Substitutions in a minibinder designed against Fic

The starting design was a helical minibinder of 93 residues, aimed at the filamentation induced by cAMP protein Fic from Gammaproteobacteria. Everything said here about binding, structures and outcomes alike, comes from computational prediction rather than measurement.

Target sequence: MTNEQKKALFSSTRMHSELVYNMTKLESNPYTYSEVKTLLDGITVGGRKLSDQEQVLRVSHAWEELRSQIAQNTFTLTKENFIHFNQIVAENEALMVGSFRTGQVYIAGVEKYTPPKAEYLDDIFTQMLNDFHQLDLNTHDKAFWLFLQCARHQFFYDGNKRTAQLMMNGFLLTNGLAVVSIPARLKRSYDRKMTRFYDTNKMEPMMNFLRKLAASGRYE

Starting binder: SRPPTTPRERRLARRAERLLSQILDDLHQLFYGRGVSRAERRRRARSVRRNLRRLQRLAGQGSPEAARAYREVIDDFFDGERGLQLLEEVLNN

Backbone model:
């Protein structure tokens, strides 16, 4: 591993509680940052649903698995690895895990766009990766492109955004770049921009949003 | 910051880079290494501490690269609970 890869990996480890908090808050999980830290220390938080607790723990496991794959040089952008991360984050939450969805899904709050029929998902995934590898874009823009395509295609019954973020960040870490996490405080702006992207397939607003996060390390 | 321009500045920058590389290798094995013996962990933890002191001395000799490398290790590692806990455990056992 390069020095840049090692530094990016260490930074991701240091930020673990923040990464877990941010990702679960985008799913409207009610846990506060302090409650996430308490739970990750092995202490339950009173008055919370079991499903919300399980989501926090599964997201934590997914980030640890991602860093383990990077440290062992086993991370791949493959159908099998996408499914692997989806199973970690969405087990007991999604209708099914362990494969691409077999039925139709819809995106909450999105009226104009309908995700592809399940029978086309294998071909769509293969074409997406071929396009990804042929992109003449810098590493950050390739990572953001991949995230947005995975989110819009909805390969799974649930956990699509969490899976897409993990795969985006696995690609960034492999290339010695710091992880990009959407801060919980920006959830409303993020949700609005994603809804627009889903309906219009216009990537520019979300690409600019993600570029600002990568450039500043802090987005307010 | 600007790149080093004199032979002395280039030598100090190269020394800072080598020390940083050694620290990062040791930390990588301490955090993510498989099958690392207890004795090897102690050796690597001592090496990290020694090489951080060397970076600090090199920064005192006017190397901005050494000062930057030192702050990167401290900020990325010793502000992290896991990194501080791991280093303390190895050095105190």
């Amino acid at each position: 591993m390069t020095n840049e890869q090692k530094k990016a990996l260490f930074s991701s480890t240091r930020m673990h509680s923040e990464l877990v908090y941010n990702m679960t808050k985008l799913e409207s999980n009610p846990y506060t940052y302090s409650e996430v830290k308490t739970l990750l220390d092995g202490i339950t938080v009173g008055g919370r649903k079991l499903s919300d607790q399980e989501q926090v723990l599964r997201v934590s496991h997914a980030w640890e698995e991602l860093r383990s794959q990077i440290a062992q040089n086993t991370f791949t952008l493959t159908k099998e690895n996408f499914i692997h991360f989806n199973q970690i984050v969405a087990e007991n939450e999604a209708l099914m895990v362990g494969s691409f969805r077999t039925g139709q899904v819809y995106i909450a709050g999105v009226e104009k766009y309908t995700p592809p029929k399940a029978e086309y998902l294998d071909d769509i995934f293969t074409q997406m990766l071929n396009d990804f590898h042929q992109l003449d874009l810098n590493t950050h823009d390739k990572a953001f492109w991949l995230f947005l395509q995975c989110a819009r295609h909805q390969f799974f019954y649930d956990g699509n955004k969490r899976t897409a973020q993990l795969m985006m960040n696995g690609f960034l870490l492999t290339n010695g770049l710091a992880v990009v996490s959407i801060p919980a405080r920006l959830k409303r702006s993020y949700d609005r921009k994603m809804t627009r992207f889903y309906d219009t397939n216009k990537m520019e607003p979300m690409m600019n949003f993600l570029r600002k996060l990568a450039a500043s390390g802090r987005y307010e | 910051s600007r790149p080093p321009t004199t032979p002395r500045e280039r030598r100090l920058a190269r020394r800072a880079e080598r020390l940083l590389s050694q620290i990062l290798d040791d930390l990588h094995q301490l955090f993510y290494g498989r099958g690392v013996s207890r004795a090897e962990r102690r050796r690597r933890a001592r090496s990290v501490r020694r090489n951080l002191r060397r970076l600090q001395r090199l920064a005192g000799q006017g190397s901005p690269e050494a000062a930057r490398a030192y702050r990167e290790v401290i900020d990325d590692f010793f502000d992290g609970e896991r990194g501080l806990q791991l280093l303390e455990e190895v050095l105190n056992n």

The binder lay with its first and third helices against the target's N-terminal helix. Its Leu24, Leu27, Phe31, Tyr32 and Phe77 gathered around the target's Phe10, while His28 rested on the target's Met1, Lys6 and Ala71. Binder Ser21 and Tyr32 hydrogen-bonded to target Asn3 and Thr13, respectively. Binder Asp25, Glu72 and Asp76 formed salt bridges with target Lys6, Lys7 and Arg14, in that order.

The first trial made the substitution Tyr32Phe in the binder's first helix, which was judged likely to be about neutral for binding. Phenylalanine gave up the hydrogen bond to the target's Thr13 but kept the packing on Leu9, Phe10 and Ala71 and a backbone hydrogen bond with Gln72. The ring therefore seemed to matter more than its hydroxyl. The starting design was retained.

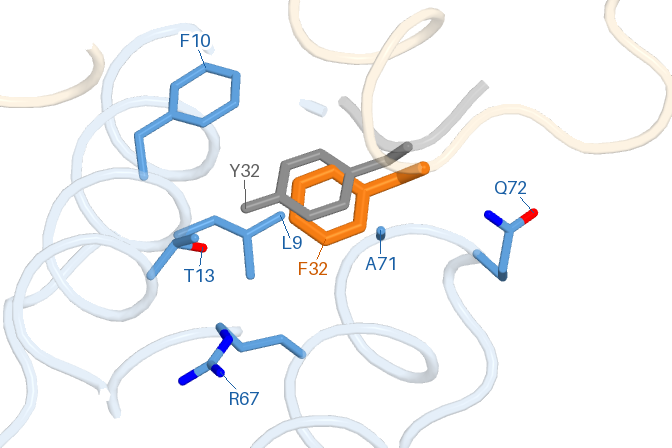
Tyr32Phe beside the target's Leu9, Phe10, Thr13 and Ala71, with the old side chain gray, the new one orange and target residues blue. These views use one predicted model apiece and draw its polar contacts as dashes; the discussion ignores those that don't recur across predictions.

The second trial combined Ser21Leu, Leu24Gln and Tyr32His, all in the first helix, and compromised predicted affinity. The variant could not be placed reliably on the target. It had removed the hydroxyl facing the target's Asn3 and put more polar side chains at both positions that packed on Phe10. Any of these could have contributed, and none was kept.

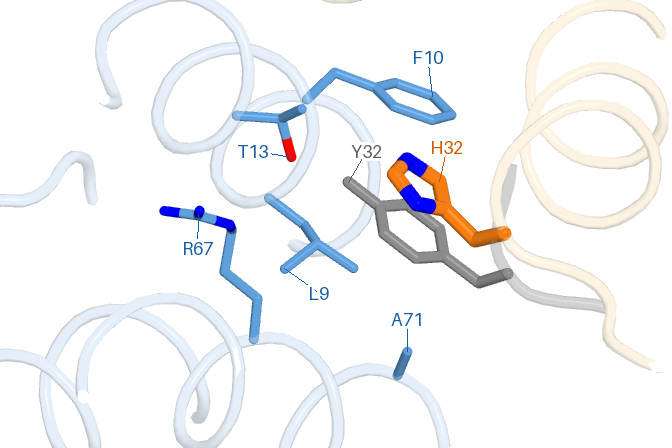
Tyr32His near the target's Leu9, Phe10 and Thr13, with the variant laid onto the earlier pose.

With Phe77Asp installed in the third helix, the next trial gave what was expected to be an inferior binder. Phe77 had packed on the target's Phe10, and with aspartate no dependable binding arrangement emerged. A short, charged side chain is costly to shield from water and probably made a poor partner for that ring. Phenylalanine stayed.

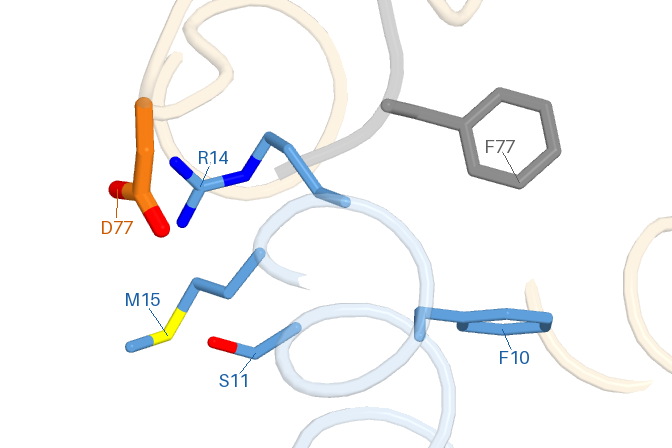
Phe77Asp near the target's Phe10, Ser11 and Arg14, with the variant laid onto the earlier pose.

According to the prediction, the Leu24Ser variant of the fourth trial bound worse than the best design so far, which was still the starting one. Leucine had reached from the first helix across the target's Asn3, Lys7 and Phe10, whereas the serine variant found no convincing position. Serine was presumably too small and polar to cover that surface, and it was dropped.

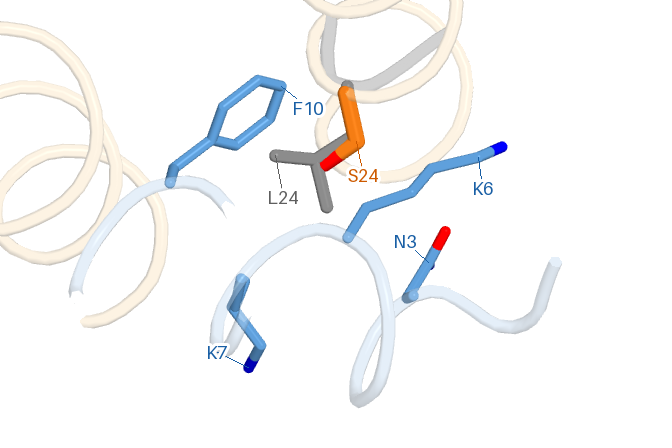
Leu24Ser among the target's Asn3, Lys6, Lys7 and Phe10, with the variant laid onto the earlier pose.

In the fifth trial, Leu86Trp was judged likely to benefit binding. Neither leucine nor tryptophan at this position in the fourth helix made persistent contact with the target, so the contacts did not explain the gain. Trp86 was carried forward.

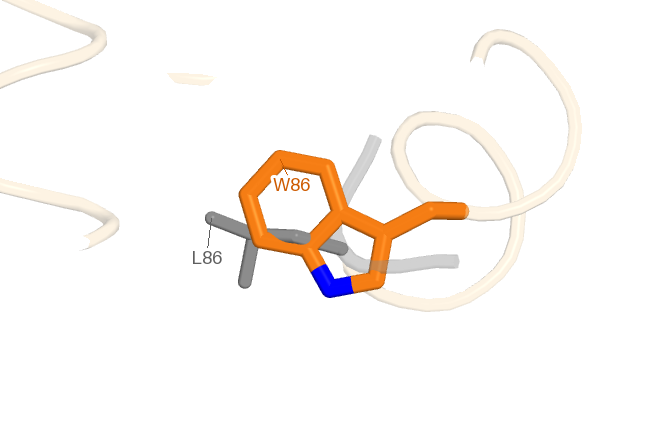
Leu86Trp, with no target residue close enough to be drawn.

The sixth trial, Leu20Gln, sharply reduced predicted affinity. Leu20, in the first helix, had only grazed the target's Lys7, yet the variant had no well-defined placement. So light a contact hardly accounted for the loss; perhaps the leucine also supported the binder's own fold. It was retained.

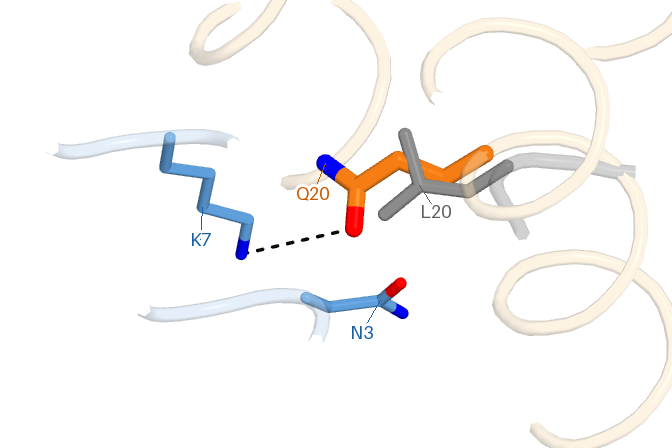
Leu20Gln near the target's Asn3 and Lys7.

With Tyr32His installed on its own, the seventh trial yielded a far inferior binder in the prediction. Tyrosine had packed on the target's Leu9, Phe10 and Ala71 and hydrogen-bonded to Thr13 and the Leu9 backbone. The histidine variant could not be positioned with confidence. Since phenylalanine had been tolerated, the smaller, more polar ring was a likelier cause than the missing hydroxyl. Tyrosine stayed.

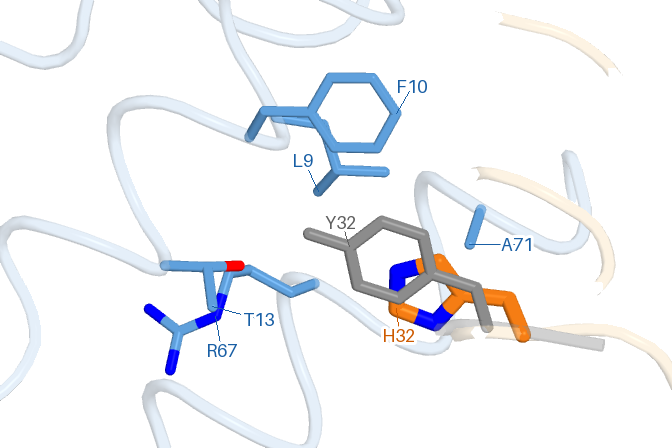
Tyr32His near the target's Leu9, Phe10, Thr13 and Ala71, with the variant laid onto the earlier pose.

The eighth trial's variant, carrying Tyr32Arg, Asp76Gly and Phe77His, was predicted to bind far worse than the best design so far. No reliable complex emerged. Both aromatic residues had packed on the target's Phe10, while Asp76 had by then only brushed Phe10, Ser11 and Arg14. Polar replacements could have spoiled the packing and glycine could have loosened the third helix, but their effects could not be separated. The set was discarded.

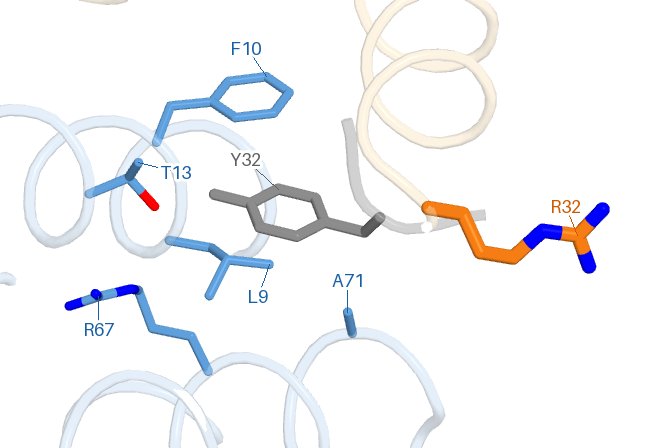
Tyr32Arg near the target's Leu9, Thr13 and Arg67, with the variant laid onto the earlier pose.

In the ninth trial, Ser21Gln, Phe31His and Asp76Glu together were judged likely to be highly detrimental to binding. Ser21 had hydrogen-bonded to the target's Asn3, Phe31 had lightly touched Thr13, and Asp76 had remained marginal. The variant's placement was uncertain, leaving it unclear whether the longer side chains or the more polar ring were responsible. None was adopted.

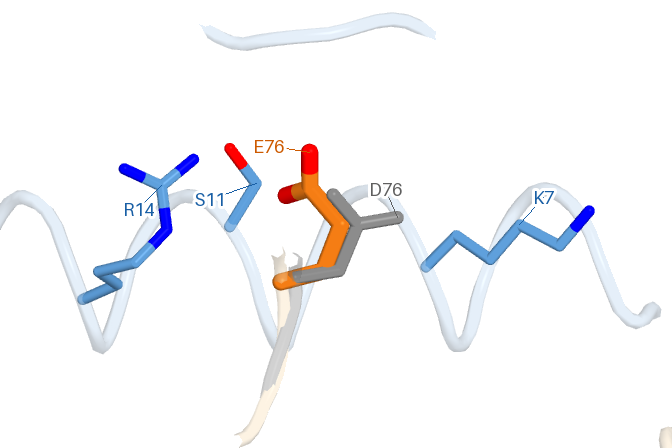
Asp76Glu near the target's Lys7, Ser11 and Arg14, with the variant laid onto the earlier pose.

The tenth trial, Phe77Met, boosted predicted affinity. Methionine kept the packing on the target's Phe10 and also reached Lys7. Elsewhere, binder Trp86 came to rest on target Arg14, and binder Tyr32 gained packing on Arg67 while losing its bond to the Leu9 backbone. Set beside the aspartate result, this suggested that position 77 needed a nonpolar side chain, and that a flexible one let the surfaces settle together better than a rigid ring. Met77 joined Trp86 in the best design so far.

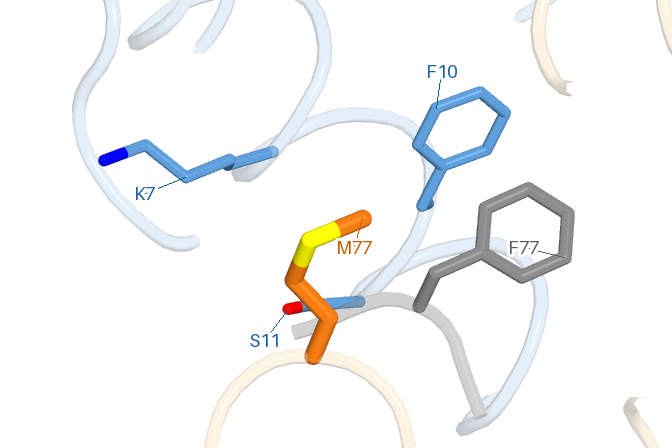
Phe77Met beside the target's Lys7, Phe10 and Ser11, with the old binder laid onto the new pose.

With Arg82Lys installed, the eleventh trial gave what was expected to be a superior binder. This exchange in the fourth helix preserved the positive charge, and neither side chain engaged the target consistently, so the interface offered no explanation. Lys82 was carried forward.

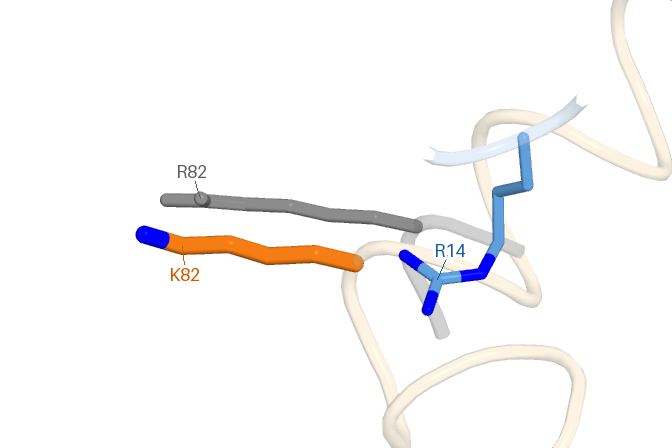
Arg82Lys with the target's Arg14.

The twelfth trial's variant, with Ser21Thr, Val73Thr and Asp75Asn, was predicted to bind better than the best design so far. Thr21 preserved the hydrogen bond to the target's Asn3. In the third helix, Thr73 just reached the target's Lys7, where valine had made no lasting contact, and position 75 had no stable target contact before or after. A backbone hydrogen bond appeared between binder Asp76 and target Ser11, while binder Glu72 lost its salt bridge with Lys7. No single substitution could be credited, and all three were kept.

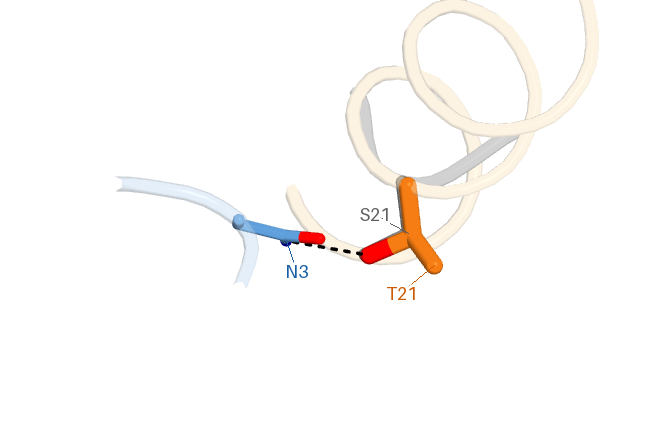
Ser21Thr beside the target's Asn3.

In the thirteenth trial, Tyr32Trp was judged likely to be detrimental to binding. Tyrosine had by then packed on the target's Leu9, Arg67 and Ala71 and hydrogen-bonded to Thr13 and Arg67. Tryptophan packed on Leu9, Phe10 and Ala71 but lost those bonds and the Arg67 packing. Given the earlier tolerance of phenylalanine, the bulkier ring's fit may have mattered as much as the lost bonds. Tyrosine was retained.

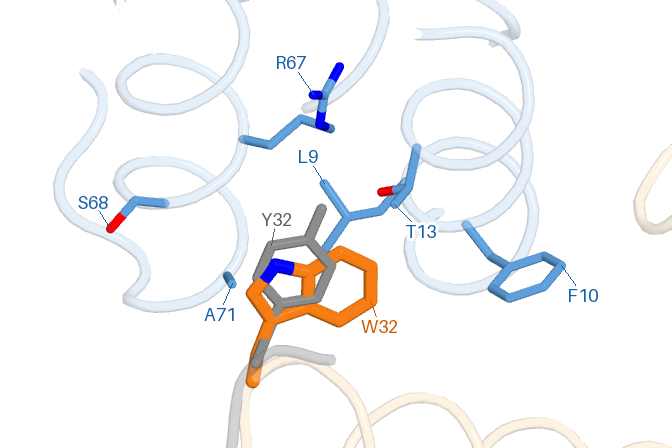
Tyr32Trp among the target's Leu9, Phe10, Thr13, Arg67 and Ala71.

The fourteenth trial, Leu87Ile, lowered predicted affinity. Both residues packed from the fourth helix onto the target's Phe10, and binder Glu72 even regained its salt bridge with target Lys7. The contacts thus left the loss unexplained, although isoleucine's branch near the backbone may have suited the helix less well. Leucine stayed.

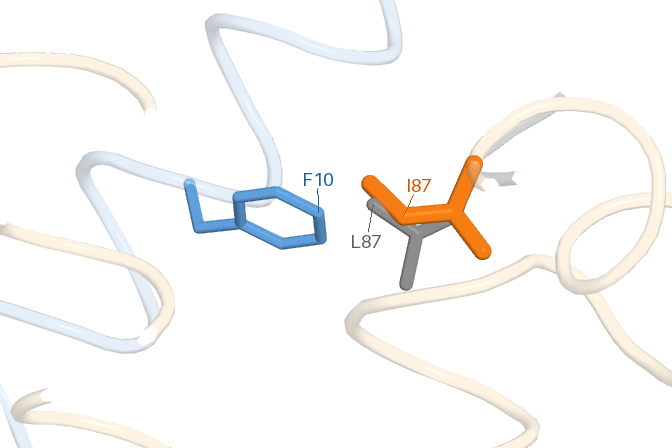
Leu87Ile beside the target's Phe10.

With Tyr32Gln, Asp76Gly and Phe78Met installed, the fifteenth trial produced a far inferior binder in the prediction, with no trustworthy placement. The substitutions removed the ring lying on the target's Leu9, Arg67 and Ala71, put a flexible glycine where the binder had bonded with Ser11, and replaced a ring packed on Phe10. Their shares in the loss were unknown, and none was kept.

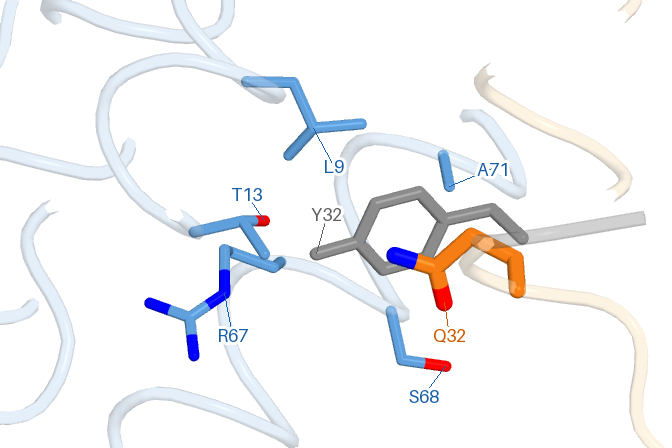
Tyr32Gln near the target's Leu9, Thr13, Arg67 and Ala71, with the variant laid onto the earlier pose.

The best design overall was therefore the one from the twelfth trial, carrying Ser21Thr, Val73Thr, Asp75Asn, Phe77Met, Arg82Lys and Leu86Trp. It was predicted to bind far better than the starting design, with a confidently modelled interface in which Trp86 now lay on the target's Phe10, Thr13 and Arg14.

Final binder: SRPPTTPRERRLARRAERLLTQILDDLHQLFYGRGVSRAERRRRARSVRRNLRRLQRLAGQGSPEAARAYRETINDMFDGEKGLQWLEEVLNN

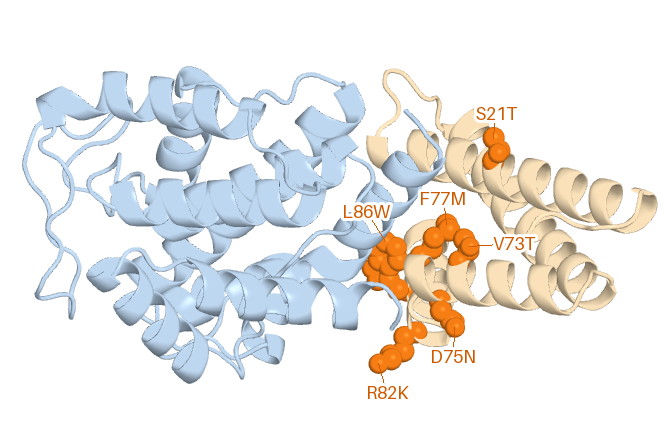
The whole final complex, with the target pale blue, the binder pale orange and side chains that differ from the start as orange spheres.

For this target, the predictions favored a nonpolar enclosure of its Phe10, built from binder Leu27, Phe31, Met77, Phe78, Trp86 and Leu87, with Leu24 covering the target's Asn3, Lys6 and Lys7 alongside. Binder position 32 did best with a six-membered aromatic ring against the target's Leu9 and Ala71, position 77 with a flexible hydrophobic chain, and positions 20 and 87 with leucine. Lysine was preferred at 82, for reasons the contacts did not reveal. At the rim, the best model paired a small hydroxyl side chain at 21 with target Asn3, Asp25 with target Lys6, His28 with target Met1 and Ala71, and Arg34 with target Gln72, though these pairings were not tested individually. The predictions argued against polar replacements at binder positions 20, 24 and 77, histidine or tryptophan at 32, and isoleucine at 87.